Researcher: The site on this FAD-binding domain-containing protein from Micrococcaceae mixes greasy helical side chains with charged ones. How does a nanobody cover the first kind without stranding the second away from water?

The target sequence is: MVTPALAETTTTIVIGSGFSGLAVAAELNRQGIDAIVVDSFRPSGPGSPAPNTGGISLDALSERTNILRLLEHYALRHELDIRPGTSPLQLNRLGTDAPTEHQWTVLTADGTLSAHSVVFTRGALNQLRRVLHSVGLSTSHELASVMHSLGLYLVGVGDLVVPTTHEILHQAKRAGASISARMAARNSIAVLIPA

The starting nanobody is: QVQLQESGGGLVQAGGSLRLSCAASGSILIGFSYGWYRQAPGKQRELVAVITRRRTNAADSVKGRFTISRDNAKNTVYLQMDSLRPEDTAVYYCNAKRFLVPGESYWGQGTQVTVSS

Predicted starting complex, target first:
């Protein structure tokens, strides 16, 4: 018998737990948009050994540890909700035959998380590309508008290798505005009843 | 290196209440989420409740009856179990997962809860 897994809903799932993902989640929460971060970049099973510290200088090891501590403190300060995802990421769109308000699902270690919208960050571009192919989208003009109509967003990408904090915040604010508008439009349609 | 020790289990009559505690020792700090699992005889271990920094969730079979909470100053997680039923009889395990380091998690030894009719 398979052990039952928890099911949970939220407004937005943020894929990626680097600084960009944490900053996006913090800004969305500040806007009143319920956001949960899902991290899928670490091995979740046996056979994926951590790098041997014998090949890393003390300065490099100390810097990695300090970065992790900073991210953990940032997550505490902003009261972020972070879940370990599966590897590979299992992100699916619910079928059009199932009328639900939460179209996207992600499998986490604790069960299934469903949401209206998904925000991808730089480290999740391959996952975004796969999702776009699965729903029949190709790269073209107006791709962002079509993505947003499906509740898909990309944040933390810019002209530089590492986008600035200002650029990330700006993108997060625009994504939040779009998410809120999309939810308002769905709620209006859902309450219309033909007589 | 984190060690978890559960306490508070025991025998109770149906309709009664118990409060489980999970005390953490070692470097269990701000980067963890916690869960309570249970395993009844002949069944697989199942998730009962989980608490992250801001949210809790519980299995449908215990929603409204079980409440998970945490006290970070004491490094302790609690499971308040009310309106207990005989089907809640199981060994209850505490689990801590480091949410920014996938695969880093810790388990307690378990505490027996027995609910009599």
């Amino acid at each position: 018998m398979v052990t039952p897994a928890l099911a949970e809903t939220t407004t937005t799932i943020v894929i990626g737990s680097g600084f960009s993902g944490l900053a996006v989640a913090a800004e969305l929460n500040r806007q009143g948009i319920d956001a949960i971060v899902v991290d899928s970049f670490r091995p979740s099973g046996p056979g994926s050994p951590a790098p041997n510290t014998g090949g890393i200088s003390l300065d490099a090891l100390s810097e990695r540890t300090n970065i992790l501590r900073l991210l953990e403190h940032y997550a505490l300060r902003h009261e972020l909700d972070i879940r370990p995802g599966t590897s590979p990421l299992q992100l699916n769109r619910l079928g059009t035959d199932a009328p639900t308000e939460h179209q996207w699902t992600v499998l986490t270690a604790d069960g299934t998380l469903s949401a209206h919208s998904v925000v991808f960050t730089r480290g999740a571009l391959n996952q975004l590309r796969r999702v776009l192919h699965s729903v029949g989208l190709s790269t073209s003009h107006e791709l962002a508008s079509v993505m947003h109509s499906l509740g898909l967003y990309l944040v933390g990408v810019g002209d530089l290798v590492v986008p600035t904090t200002h650029e990330i915040l700006h993108q997060a604010k625009r994504a939040g505005a779009s998410i809120s508008a999309r939810m308002a439009a769905r709620n209006s349609i859902a309450v219309l009843i033909p007589a | 290196q984190v060690q978890l020790q559960e306490s508070g289990g025991g025998l109770v009559q149906a309709g009664g209440s118990l409060r489980l505690s999970c005390a953490a020792s070692g470097s269990i700090l701000i980067g963890f989420s916690y869960g309570w699992y249970r395993q009844a005889p002949g069944k697989q271990r199942e998730l009962v409740a989980v608490i992250t920094r801001r949210r809790t969730n519980a299995a449908d079979s215990v929603k409204g009856r079980f409440t998970i909470s945490r006290d970070n100053a004491k490094n302790t997680v609690y499971l308040q179990m009310d309106s207990l039923r005989p089907e809640d009889t199981a060994v209850y395990y505490c689990n801590a997962k480091r949410f920014l380091v996938p695969g880093e998690s810790y388990w307690g030894q378990g505490t027996q809860v027995t609910v009599s009719s």

Modeller: It has to match each patch separately. At the start, its CDR3 loop lays hydrophobic residues against target L68, L71 and I82, while CDR2 meets target E79, D81 and R83. All structures and binding changes here are computed, not measured, and reflect how a structure prediction model rates each variant's interface. Each design is compared with the parent, the best binder so far.

Researcher: What is the expected affinity change for T to S at position 52 with N to E at position 57?

Modeller: A large decrease. In the parent, binder T52 hydrogen-bonds to target D81 and rests against R83, while binder N57 touches target L6 and bonds to the A7 backbone. The variant cannot be placed reliably, so its contacts are unknown.

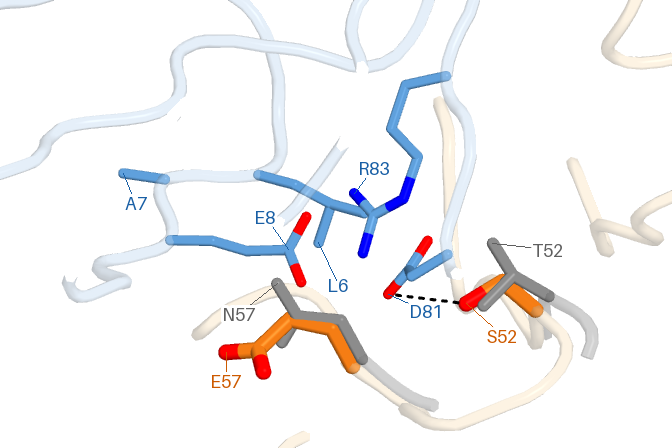
T to S at position 52 and N to E at position 57, with old side chains gray, new ones orange, and target L6, A7, E8, D81 and R83 blue. These views use one predicted model apiece and draw its polar contacts as dashes; only those that persist from model to model count as bonds in the text.

Researcher: What does R to Y at position 53 with N to D at position 57 do to affinity?

Modeller: It reduces predicted affinity. Binder Y53 keeps the arginine's contact with target L76 and adds A75, but binder D57 has no stable partner. Salt bridges from binder R55 to target D34 and binder K97 to target D110 also vanish. These losses may outweigh the added packing.

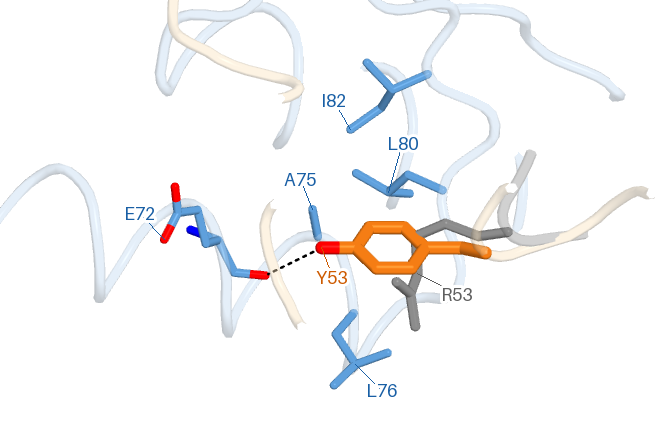
R to Y at position 53, near target A75 and L76.

Researcher: Should T to H at position 52 with R to N at position 98 bind worse than the parent?

Modeller: Yes, it is predicted to bind far worse, with no dependable pose. Binder R98 forms a salt bridge with target E72, which neutral asparagine cannot reproduce, and histidine may fit poorly beside target D81. Either could be responsible.

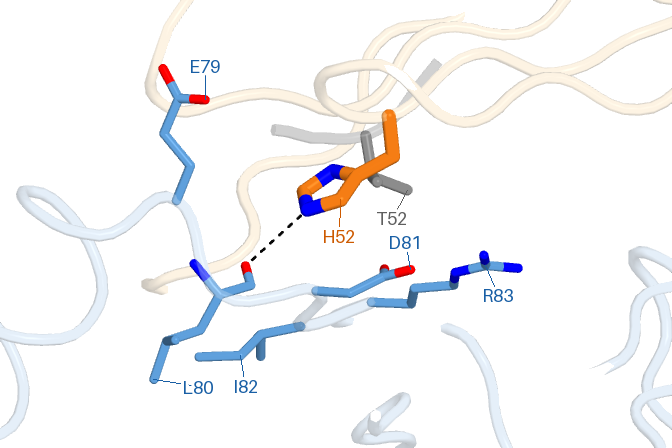
T to H at position 52, near target D81, I82 and R83.

Researcher: Does R to D at position 98 alone reduce affinity?

Modeller: Yes, modelled affinity falls sharply. The binder's placement is uncertain, but charge reversal is a plausible cause: a carboxylate would repel target E72, which the arginine attracts.

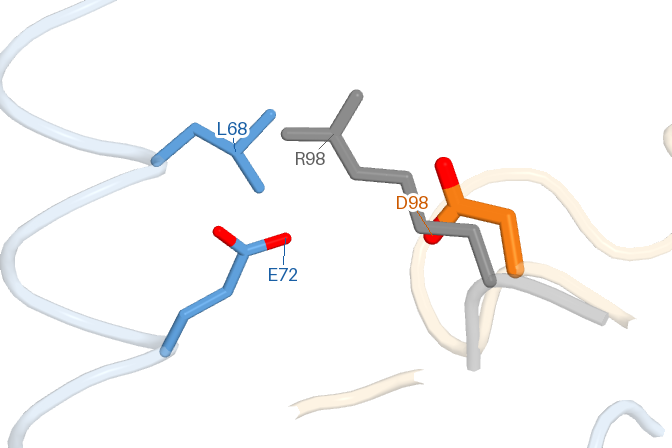
R to D at position 98, overlaid on the parent's pose, with target L68 and E72.

Researcher: Does G to R at position 31 with N to D at position 57 loosen the binder's hold?

Modeller: Yes, the predicted hold is weaker. Binder G31 only grazes target E72, and without a trustworthy pose nothing shows that arginine pairs with it. Both designs carrying D57 lose ground, perhaps because target E8 lies nearby, but neither isolates that substitution.

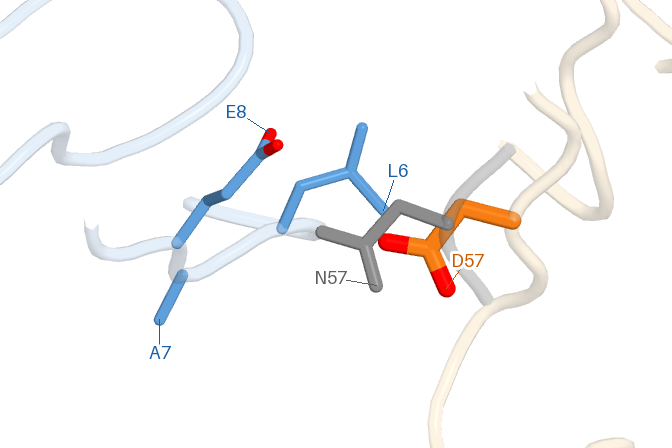
N to D at position 57, near target L6, A7 and E8.

Researcher: With I to R at position 30 and R to L at position 53, does the binder hold on as well as before?

Modeller: Yes, about as well in the prediction, so the parent stays. Both positions still touch target L76, though position 30 gives up target E72 and H73. Binder N57 trades its bond to the target A7 backbone for one to E8. Both substituted positions seem tolerant, unless their effects cancel.

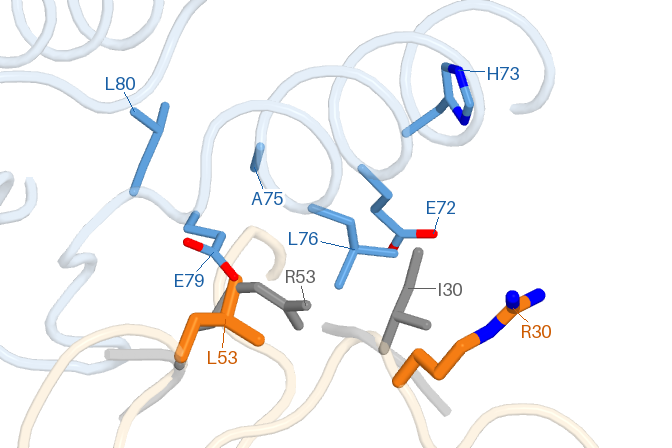
I to R at position 30 and R to L at position 53, near target E72, H73 and L76.

Researcher: What affinity change is expected from L to F at position 100?

Modeller: A large decrease. Binder L100 nestles among target L68, L71, E72 and I82, whereas the phenylalanine variant finds no convincing placement. Both residues are hydrophobic, so shape is the likely problem: a broad, rigid ring may not fit where a branched chain does.

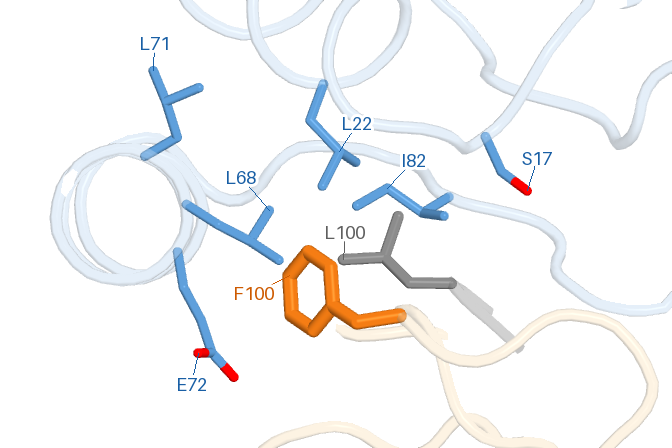
L to F at position 100, among target L22, L68, L71, E72 and I82.

Researcher: What does A to S at position 58 with P to L at position 102 do to affinity?

Modeller: It greatly reduces computed affinity and leaves the pose unresolved. Binder A58 only brushes target L6, as binder P102 does target D39, so the contacts do not explain this. Proline may help hold CDR3 in shape.

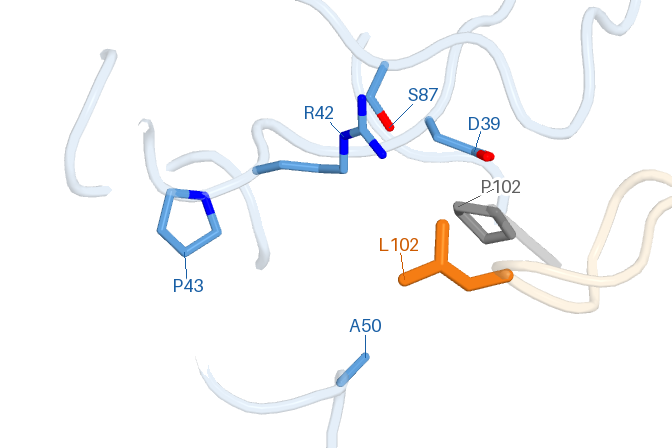
P to L at position 102, near target D39, R42 and P43.

Researcher: Should T to R at position 52 with V to Y at position 101 bind worse than the parent?

Modeller: Yes, much worse by prediction, and no reliable complex emerges. Arginine would bring bulk and positive charge beside target R83, while tyrosine replaces a compact valine lying against target L68. Their effects cannot be separated.

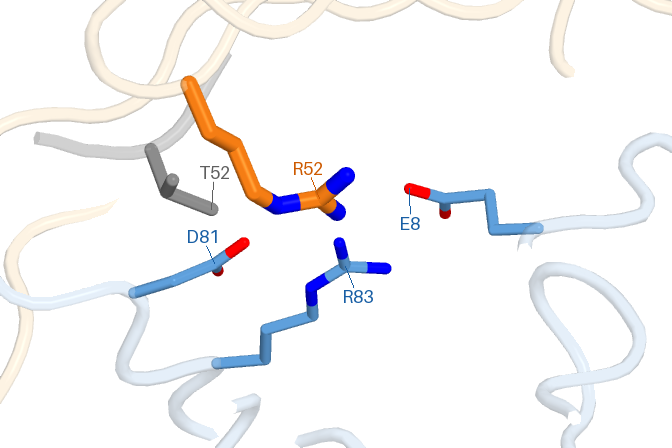
T to R at position 52, near target E8, D81 and R83.

Researcher: Does S to T at position 33 with F to I at position 99 reduce affinity?

Modeller: No, predicted affinity increases, and this design becomes the parent. In CDR1, S33 has no lasting contact, whereas T33 hydrogen-bonds to the backbone of target I82 and leans on P84. Binder I99 keeps the phenylalanine's contact with target I82 but not A75, and binder K97 loses its salt bridge to target D110. Threonine's hydroxyl and methyl plausibly suit a backbone beside a proline, though either substitution could supply the gain.

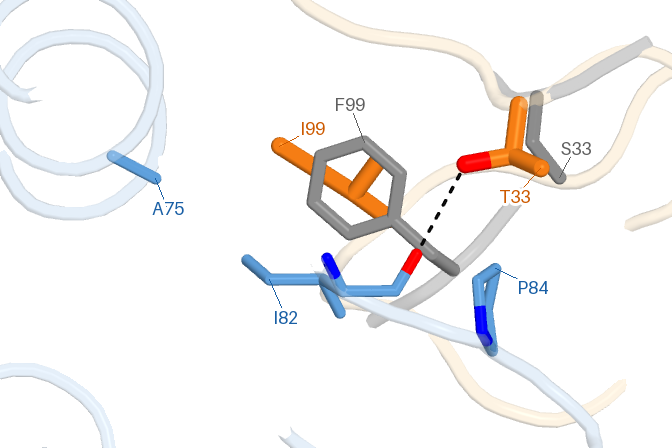
S to T at position 33 and F to I at position 99, with target A75, I82 and P84.

Researcher: Does T to D at position 33 with A to G at position 58 weaken the hold?

Modeller: Yes, the modelled hold is far weaker, with no credible pose. Aspartate would put a charge where binder T33 meets target I82 and P84, and glycine may make CDR2 floppier.

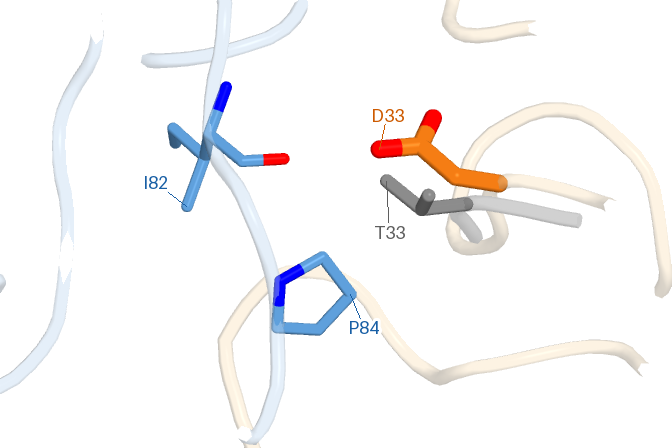
T to D at position 33, near target I82 and P84.

Researcher: With R to Y at position 98, does the binder still hold on as well?

Modeller: No, it is predicted to hold less well. Tyrosine lies against target E72 and hydrogen-bonds to it, but the salt bridge is gone, and binder L100 loses contact with target L22. A neutral bond seems an incomplete replacement for the charge pair.

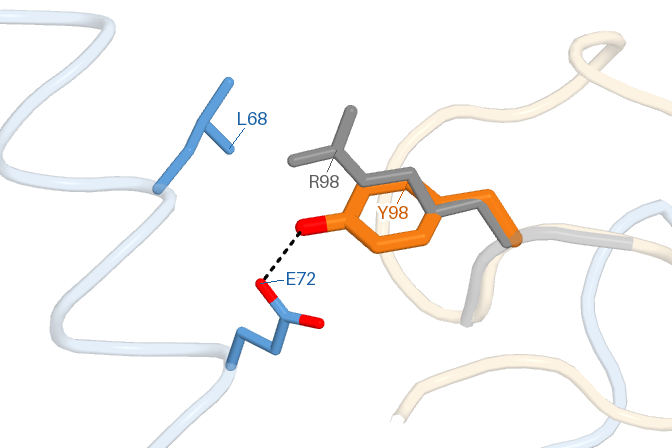
R to Y at position 98, near target L68 and E72.

Researcher: What is the expected affinity change for N to R at position 57 with R to Q at position 98?

Modeller: A large decrease, and the new contacts cannot be assigned. Glutamine forfeits the charge pair with target E72, while arginine may be too long where binder N57 meets target A7 and E8.

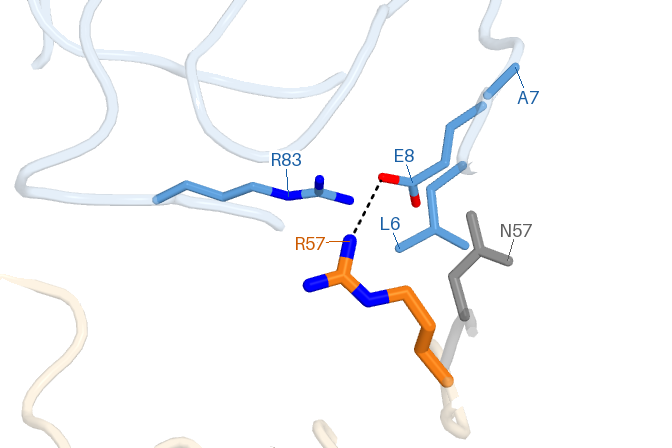
N to R at position 57, near target A7, E8 and R83.

Researcher: What does R to N at position 55 do to affinity?

Modeller: It raises predicted affinity greatly, making this the new parent. Binder R55, in CDR2, forms salt bridges with target D34 and D81 but sits close to the positive target R83. Asparagine instead hydrogen-bonds to D81 and fits against it, and binder R53 gains contact with target E79. Relieving the repulsion may be worth more than the salt bridges.

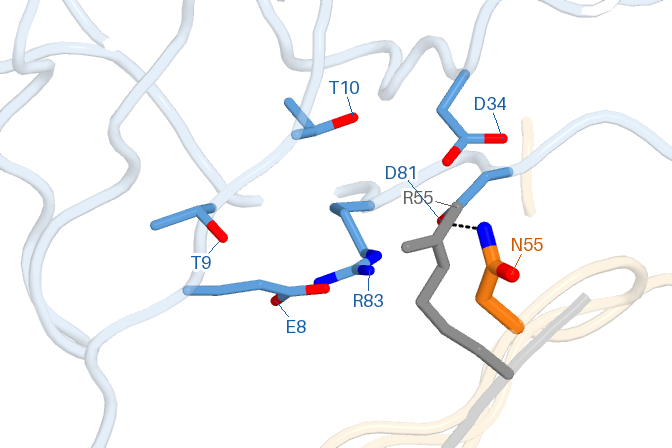
R to N at position 55, near target D34, D81 and R83.

Researcher: Should N to S at position 57 with G to T at position 103 bind worse than the parent?

Modeller: No, it is predicted to bind better, and both substitutions are kept. Binder S57 touches and hydrogen-bonds to target E8, just as N57 does in this parent, and position 103 has no persistent contact either way. Elsewhere, binder K97 now meets target G85, and binder P102 meets target P84. CDR3 may settle differently, but which substitution drives that is unclear.

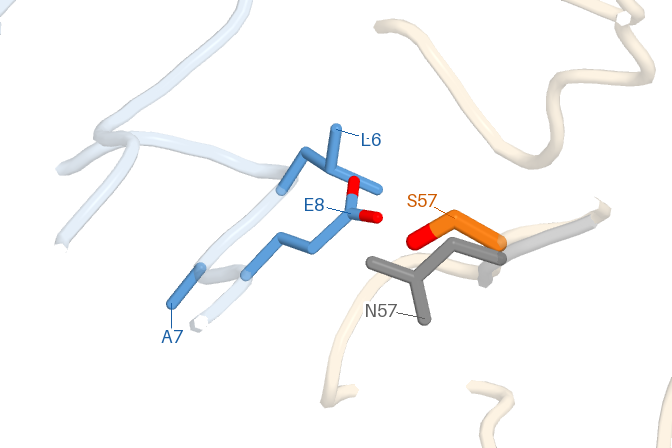
N to S at position 57, near target L6, A7 and E8.

Researcher: Which design is best overall?

Modeller: That last one, which carries T33, N55, S57, I99 and T103. It has a confidently modelled interface and is predicted to bind far better than the start.

Its sequence is: QVQLQESGGGLVQAGGSLRLSCAASGSILIGFTYGWYRQAPGKQRELVAVITRRNTSAADSVKGRFTISRDNAKNTVYLQMDSLRPEDTAVYYCNAKRILVPTESYWGQGTQVTVSS

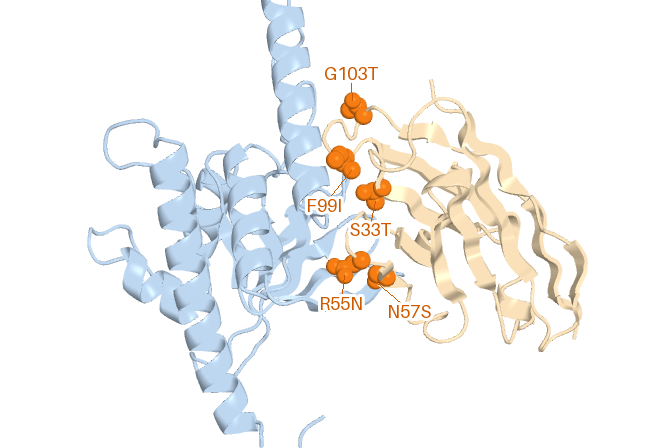
The whole final complex, with the target pale blue, the binder pale orange, and side chains that differ from the start as orange spheres.

Researcher: What does this target want from a binder?

Modeller: The predictions favor aliphatic CDR3 residues against the target's helices. Binder I99 meets target L76 and I82, binder V101 meets target L68, and binder L100 sits among target L22, L68 and L71, where phenylalanine fares poorly. They also favor arginine at position 98, opposite target E72; every design that removes this charge does worse.

Along the target's stretch from D81 to P84, they favor compact, neutral hydrogen-bonding residues: binder T33, T52 and N55, with S57 nearby at target E8. The evidence is clearest for N55, since the other positions change only in pairs. Binder R53 adds a salt bridge to target E79, and framework Y37 and L47 cover target D110.

The predictions argue against arginine at position 55, close to target R83, even though it forms salt bridges there. More tentatively, they discourage charge at positions 33 and 57, replacing T52, and assuming that lightly contacting residues such as binder A58 and P102 are free to change.